Researcher: A tryptophan lying between two cysteines marks the site on our target, an archaeal glutaredoxin family protein.

The target sequence is: MAIKSDPKGKSSSGKKPAGSKVKVYSTESCPWCHKAKEFLAELNVPYQEIDVSRDENGRNEMIEKSGQLGVPVLDVNGTIIVGFDQEAIENALHKKTPSELHQAA

The starting minibinder, 63 residues long, is: SYYFIILLINGDDDKAIEYLFYQAKREYKNGESGQSPPSDDELRIMVKSYVKYLKKKLKKLLQ

Predicted starting complex, target first:
Amino acid sequence: MAIKSDPKGKSSSGKKPAGSKVKVYSTESCPWCHKAKEFLAELNVPYQEIDVSRDENGRNEMIEKSGQLGVPVLDVNGTIIVGFDQEAIENALHKKTPSELHQAA
Amino acid sequence: SYYFIILLINGDDDKAIEYLFYQAKREYKNGESGQSPPSDDELRIMVKSYVKYLKKKLKKLLQ
Repeated sequence: MAIKSDPKGKSSSGKKPAGSKVKVYSTESCPWCHKAKEFLAELNVPYQEIDVSRDENGRNEMIEKSGQLGVPVLDVNGTIIVGFDQEAIENALHKKTPSELHQAA
Repeated sequence: SYYFIILLINGDDDKAIEYLFYQAKREYKNGESGQSPPSDDELRIMVKSYVKYLKKKLKKLLQ
């Protein structure tokens, strides 16, 4: 496989913080990581991607936060989710405040 | 296992890395938990960092 350069630079991924702060710890070869990122993109949730095979500090963060080696790991507003668990991600993203619950009626 | 803990205590990092590398390959091969097996090169990098993490935790427990 040819080595791909990353021309995008280090930081820009069209993010609009819609009240969520999301990190995705991933590797390039990780199919479940791609599924997690696709899911967040479909929801229009911005996220910071951290490639733990290249970023030693990010790798250490993931291990400290999750206590294990596997990817993906998501940090959704401080909630650590190991693996692509769609229900857990939605719950962490959509925890309702009391004001949001009042809109039901 | 006792063997792995002894490797960590004695600072035998090469053997600890080897032990964890093969253990992780067994654990991640199916990906049923929504996790993907890393490549061998990626896994060795990850395991080296994980050994450092485990040694740090062990040191903290012994304080």

How do they meet?

Modeller: Every structure and binding outcome here comes from computation, not measurement. A binder loop runs past that tryptophan, target W32, and pairs with the backbone of target V71 and F84. The binder's third helix lies across target R59, I63 and L69. Each variant is compared with its parent, the best design so far.

Researcher: What happens with Y28L in the second helix and V47Y in the third?

Modeller: The variant scores below the parent and is dropped. Binder Y28 rests on target L69 and G70 and hydrogen-bonds to the latter's backbone, while binder V47 only grazes target L69. Leucine lacks the hydroxyl, and the new tyrosine may crowd its neighbours, but no reliable pose emerges to support either explanation.

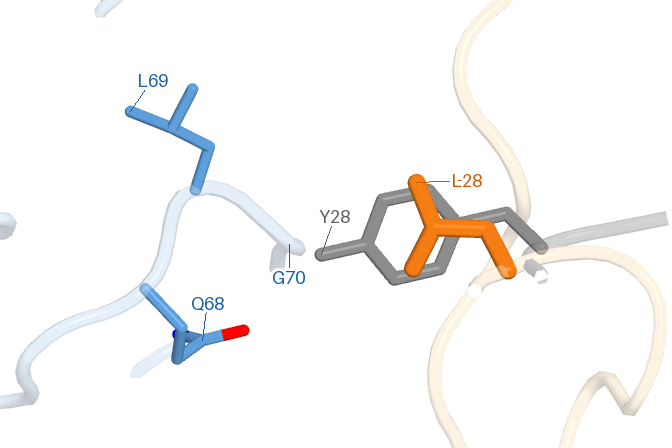
Y28L is shown by target Q68, L69 and G70, with the old side chain gray, the new one orange and target residues blue. In every panel, a dashed line is a polar contact in that particular model; the text follows the consensus of the predictions, so the two can differ.

Researcher: And K56R, in the third helix?

Modeller: Predicted affinity increases, and the change is kept. The lysine has no steady partner, whereas arginine forms a salt bridge with target E64. Its broad guanidinium group probably reaches the carboxylate more easily.

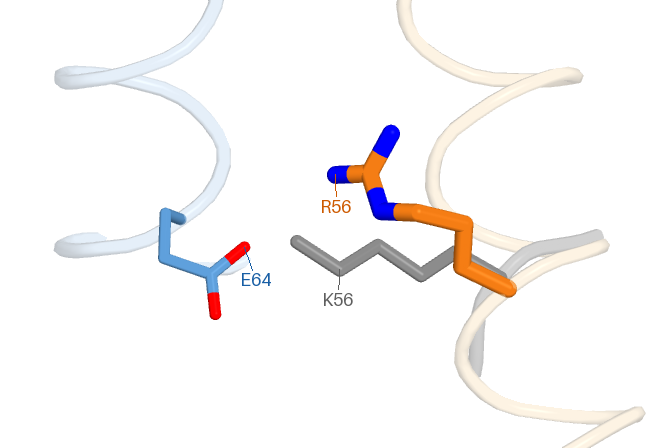
K56R is shown with target E64.

Researcher: What about E42Y, earlier in that helix?

Modeller: It comes out far behind in the prediction. The glutamate sits against target T27 and hydrogen-bonds to target S29; with tyrosine, the binder cannot be placed with confidence. This hydroxyl-rich loop seems to suit a carboxylate much better than a bulky ring.

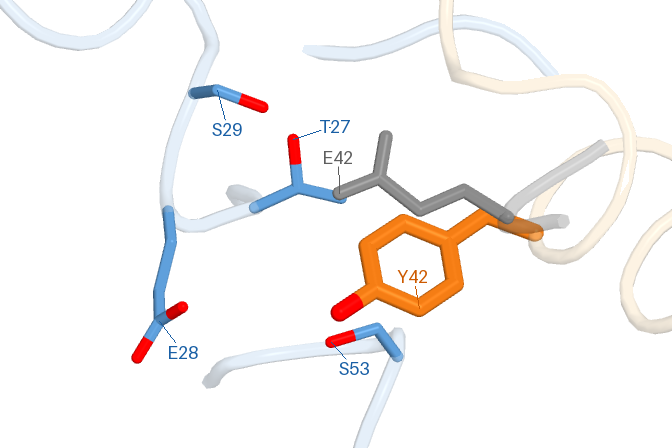
E42Y appears beside target T27, E28, S29 and S53.

Researcher: How does Q35H in the loop fare with M46F in the third helix?

Modeller: This is expected to be a weaker binder. Binder Q35 hydrogen-bonds to target Q68 and lies against target G70 and V71, while histidine instead makes a backbone hydrogen bond to target W32. Phenylalanine keeps methionine's contacts with target V52, R59 and L69. Binder K52 gains a salt bridge to target E56, but binder Y50 leaves target Q68. Either change could be responsible.

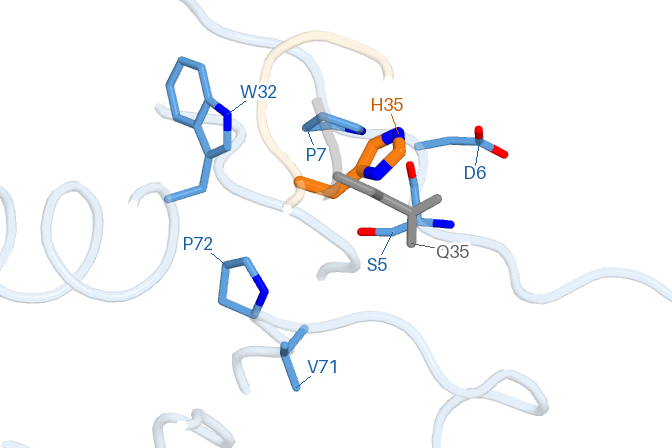
Q35H is drawn near target W32, V71 and P72, with the old binder laid onto the new pose.

Researcher: Take S36N in the loop, with K52Q in the third helix.

Modeller: Predicted affinity decreases. Asparagine keeps serine's hydrogen bonds to the backbone of target W32 and V71, and extends its packing from target C30 to P31 and W32. The glutamine loses only a faint contact with target E56. These contacts don't explain the decline.

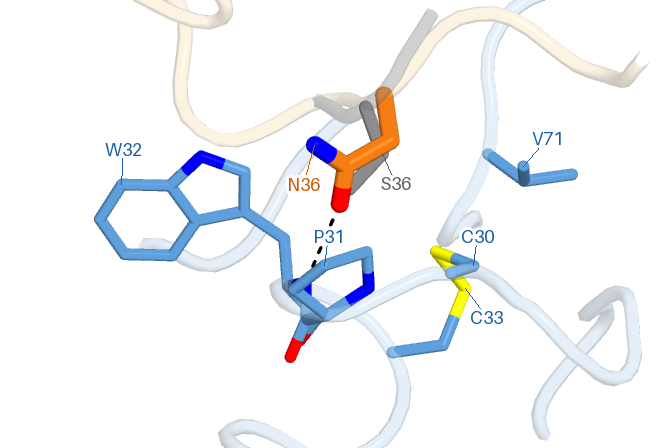
S36N is shown among target C30, P31, W32, C33 and V71.

Researcher: What do V47A and K59R, both in the third helix, do?

Modeller: They score far below the parent, with no dependable pose. Binder V47 only brushes target L69, and binder K59 has no steady contact, so the interface offers little explanation. The valine may support the binder's own fold, though its effect isn't isolated.

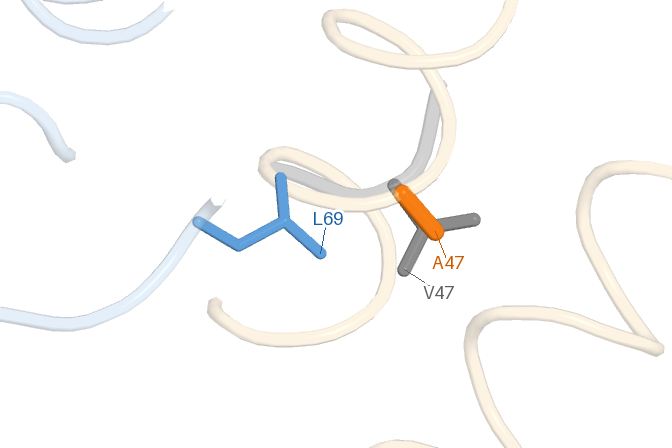
V47A appears near target L69, with the variant laid onto the earlier design's pose.

Researcher: And the loop changes E32A and S39P?

Modeller: That pair comes out ahead in the prediction, and both carry forward. Binder position 32 has no steady target contact before or after. Proline settles against target S29, which the serine hardly reaches, and may also stiffen the loop. Neither change can take sole credit.

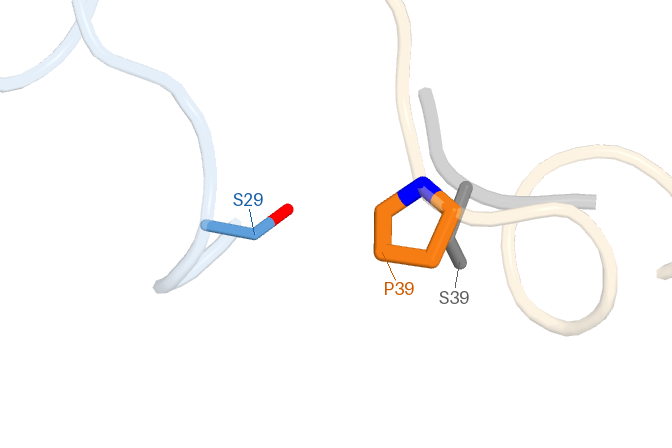
S39P is shown beside target S29.

Researcher: What follows from P39I with M46R?

Modeller: Predicted affinity decreases sharply, and no convincing complex forms. The variant gives up the proline against target S29 and the methionine against target V52, R59 and L69. Arginine would bring positive charge into a largely hydrophobic patch beside target R59, a plausible penalty, although losing proline may matter too.

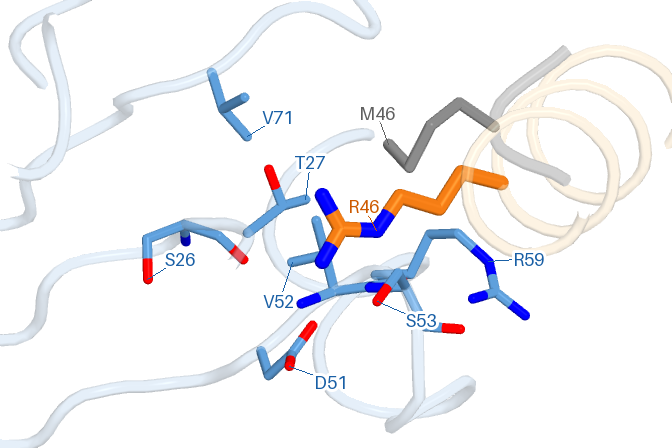
M46R is drawn near target T27, V52, R59 and V71, with the variant laid onto the earlier design's pose.

Researcher: How about S36W alone?

Modeller: It scores above the parent and replaces it. Serine touches target C30 and P31 and bonds to the backbone of target W32, yet tryptophan has no steady partner. Binder G34 also loses its hydrogen bond to target F84, and binder Q35 those to target Q68 and G70. The contacts don't account for the gain.

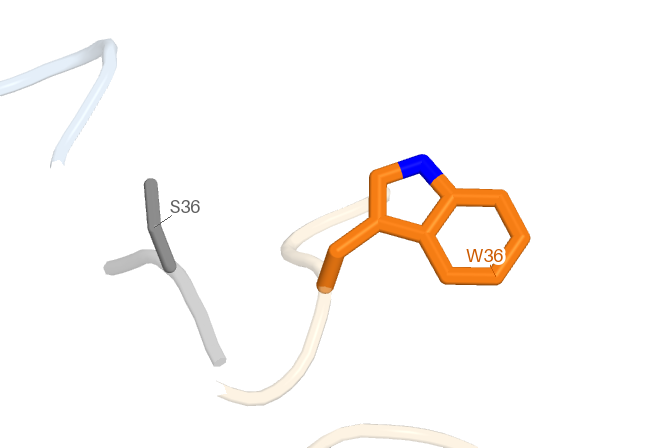
S36W is shown with the old binder laid onto the new pose and no target residue close enough to draw.

Researcher: Then W36S together with P38L, in the same loop?

Modeller: This is expected to be a stronger binder, and it becomes the parent. Serine again meets target C30 and bonds to the backbone of target W32 and V71. Leucine leans on target V71, where proline has no steady contact. Binder Y28 regains target L69 and G70, and binder G31 adds a backbone hydrogen bond to target W32. Only P38L separates this variant from the parent before S36W, which points to leucine, probably through hydrophobic packing.

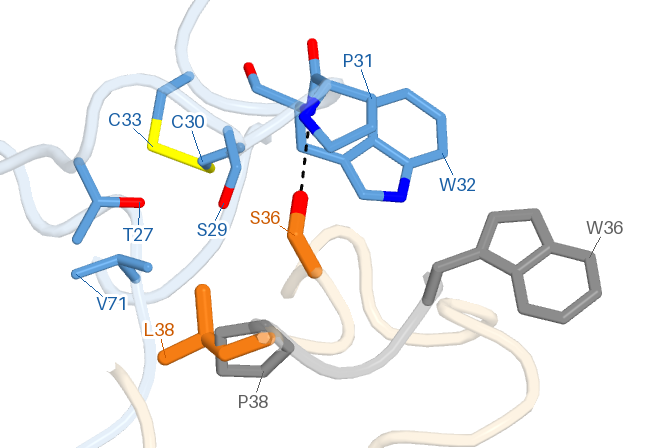
W36S and P38L appear by target C30, P31, W32 and V71, with the old binder laid onto the new pose.

Researcher: What of S33H in the loop, with V47I?

Modeller: The variant falls behind in the prediction. Old and new side chains alike only skim the target, at its G83 and L69 respectively. Elsewhere, binder Q35 gains contact with target G70 and V71, but binder L38 leaves target V71, and binder G31 and Y50 lose hydrogen bonds to target W32 and G67. That trade may be unfavorable.

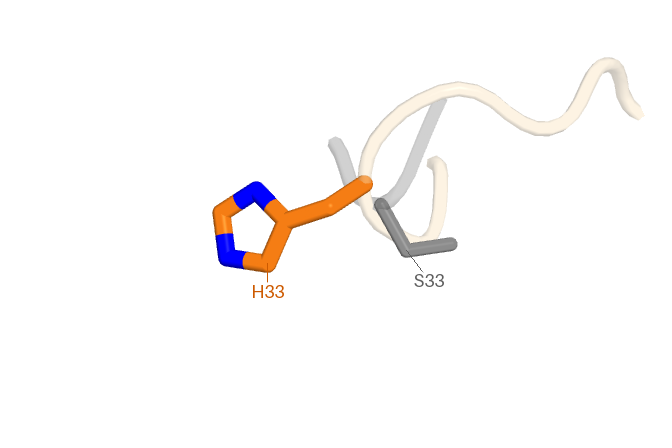
S33H is shown with no target residue near enough to draw.

Researcher: And Q35S with S36M?

Modeller: A much weaker binder is expected, and its placement is uncertain. In the parent, binder Q35 bonds to target Q68 and rests on target V82, while binder S36 bonds to the target backbone. The new serine may be too short, and methionine has no hydroxyl. Bulk alone is an unlikely explanation, given S36W.

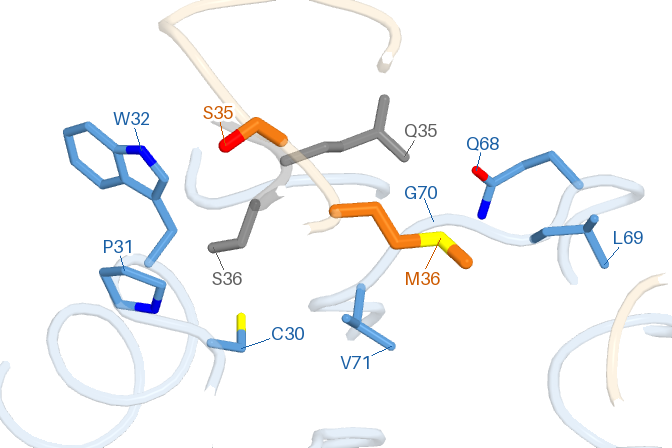
S36M and Q35S are drawn with target C30, W32, Q68 and V71.

Researcher: How do E42N and Y53I, along the third helix, compare?

Modeller: They score below the parent. Glutamate hydrogen-bonds to target T27 and S29, whereas asparagine merely grazes target T27 and S53. Isoleucine keeps tyrosine's packing on target I63 and E64 but exchanges target G67 for N60. Binder G31, L38 and P39 also lose contacts, while binder Y28 and Q35 gain some. The missing glutamate bonds may contribute.

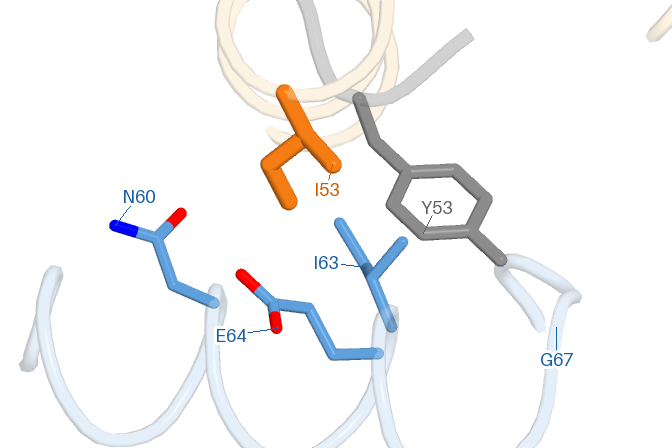
Y53I is shown against target N60, I63, E64 and G67.

Researcher: What about S36L with M46E?

Modeller: Predicted affinity decreases greatly, leaving no trustworthy pose. Leucine removes the hydroxyl near target W32, and glutamate puts a charge where methionine covers target V52 and L69. Burying that charge is probably costly, but as with M46R, another change comes with it.

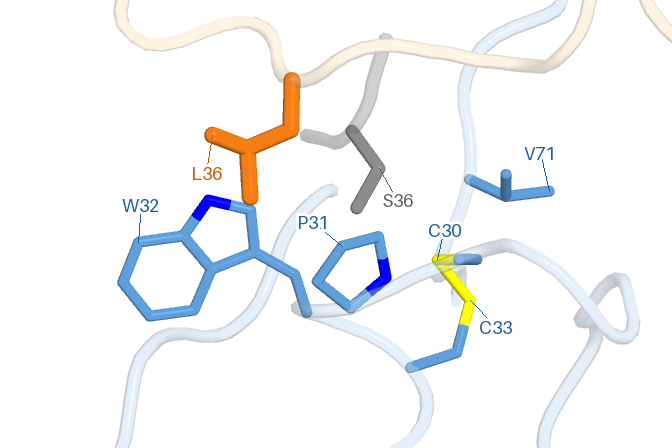
S36L appears by target C30, P31, W32 and V71, with the variant laid onto the earlier design's pose.

Researcher: And I5R in the first helix, with L43M in the third?

Modeller: The variant scores about level with the parent, which stays. Binder position 5 has no steady target contact either way, and methionine, like leucine, only brushes target L69. Both seem peripheral to the interface.

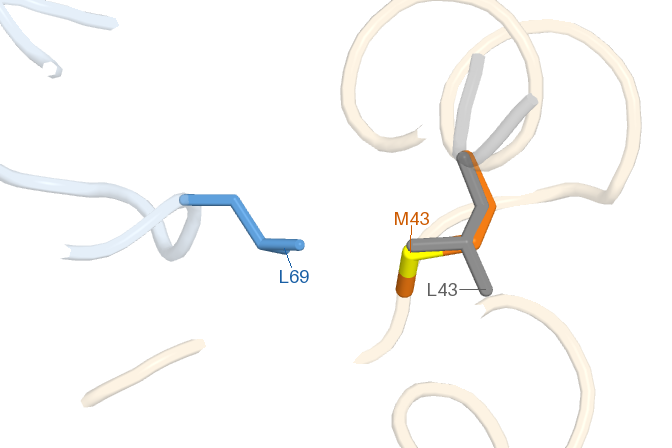
L43M is shown near target L69.

Researcher: What happens with Q35K and Y53R?

Modeller: They come out far behind in the prediction. Lysine stays on target V82 but loses glutamine's bond to target Q68. Arginine still lies against target I63 and E64 and forms a salt bridge with the latter, while binder R56 loses its own, suggesting competition. Binder Y50 also leaves target Q68, and a new bridge from binder K52 to target E56 evidently doesn't compensate.

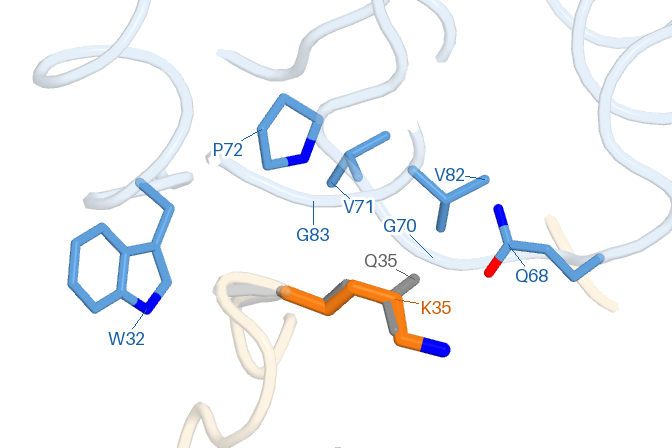
Q35K is drawn among target W32, Q68, V71 and V82.

Researcher: Which design is best overall?

Modeller: The one carrying E32A, P38L, S39P and K56R. It scores far above the start, with a confidently predicted interface.

Its sequence is: SYYFIILLINGDDDKAIEYLFYQAKREYKNGASGQSPLPDDELRIMVKSYVKYLKRKLKKLLQ

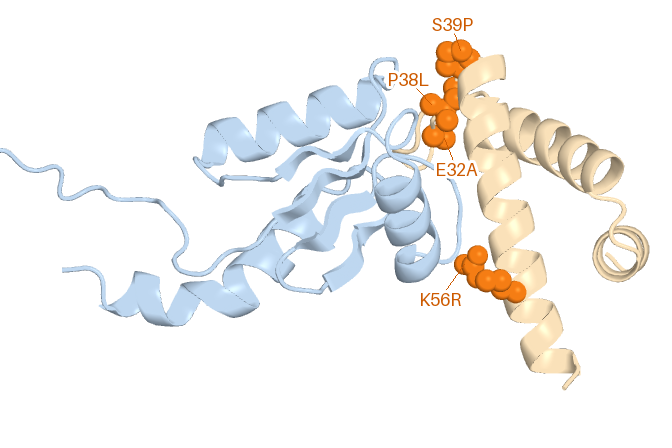
The final complex is shown with the target pale blue, the binder pale orange and side chains that differ from the start as orange spheres.

Researcher: So what does this target want from a binder?

Modeller: The predictions favor a loop that hydrogen-bonds to target W32, V71 and F84, with binder Q35 reaching target Q68, a hydrophobic L38 on target V71 and P39 against target S29. Serine suits binder position 36 in this arrangement, though tryptophan outscores it in an earlier parent. Nearby, the binder's aromatic Y28 covers target L69 and G70.

Along the third helix, they favor a carboxylate at 42 for target T27 and S29, a flexible nonpolar residue at 46 for target V52 and L69, tyrosines at 50 and 53 over target I63, and arginine at 56 for target E64. They disfavor tyrosine at binder position 42. Charge at 46 and replacements of binder Y28, Q35, V47 or Y53 also look best avoided, though that evidence comes only from paired changes.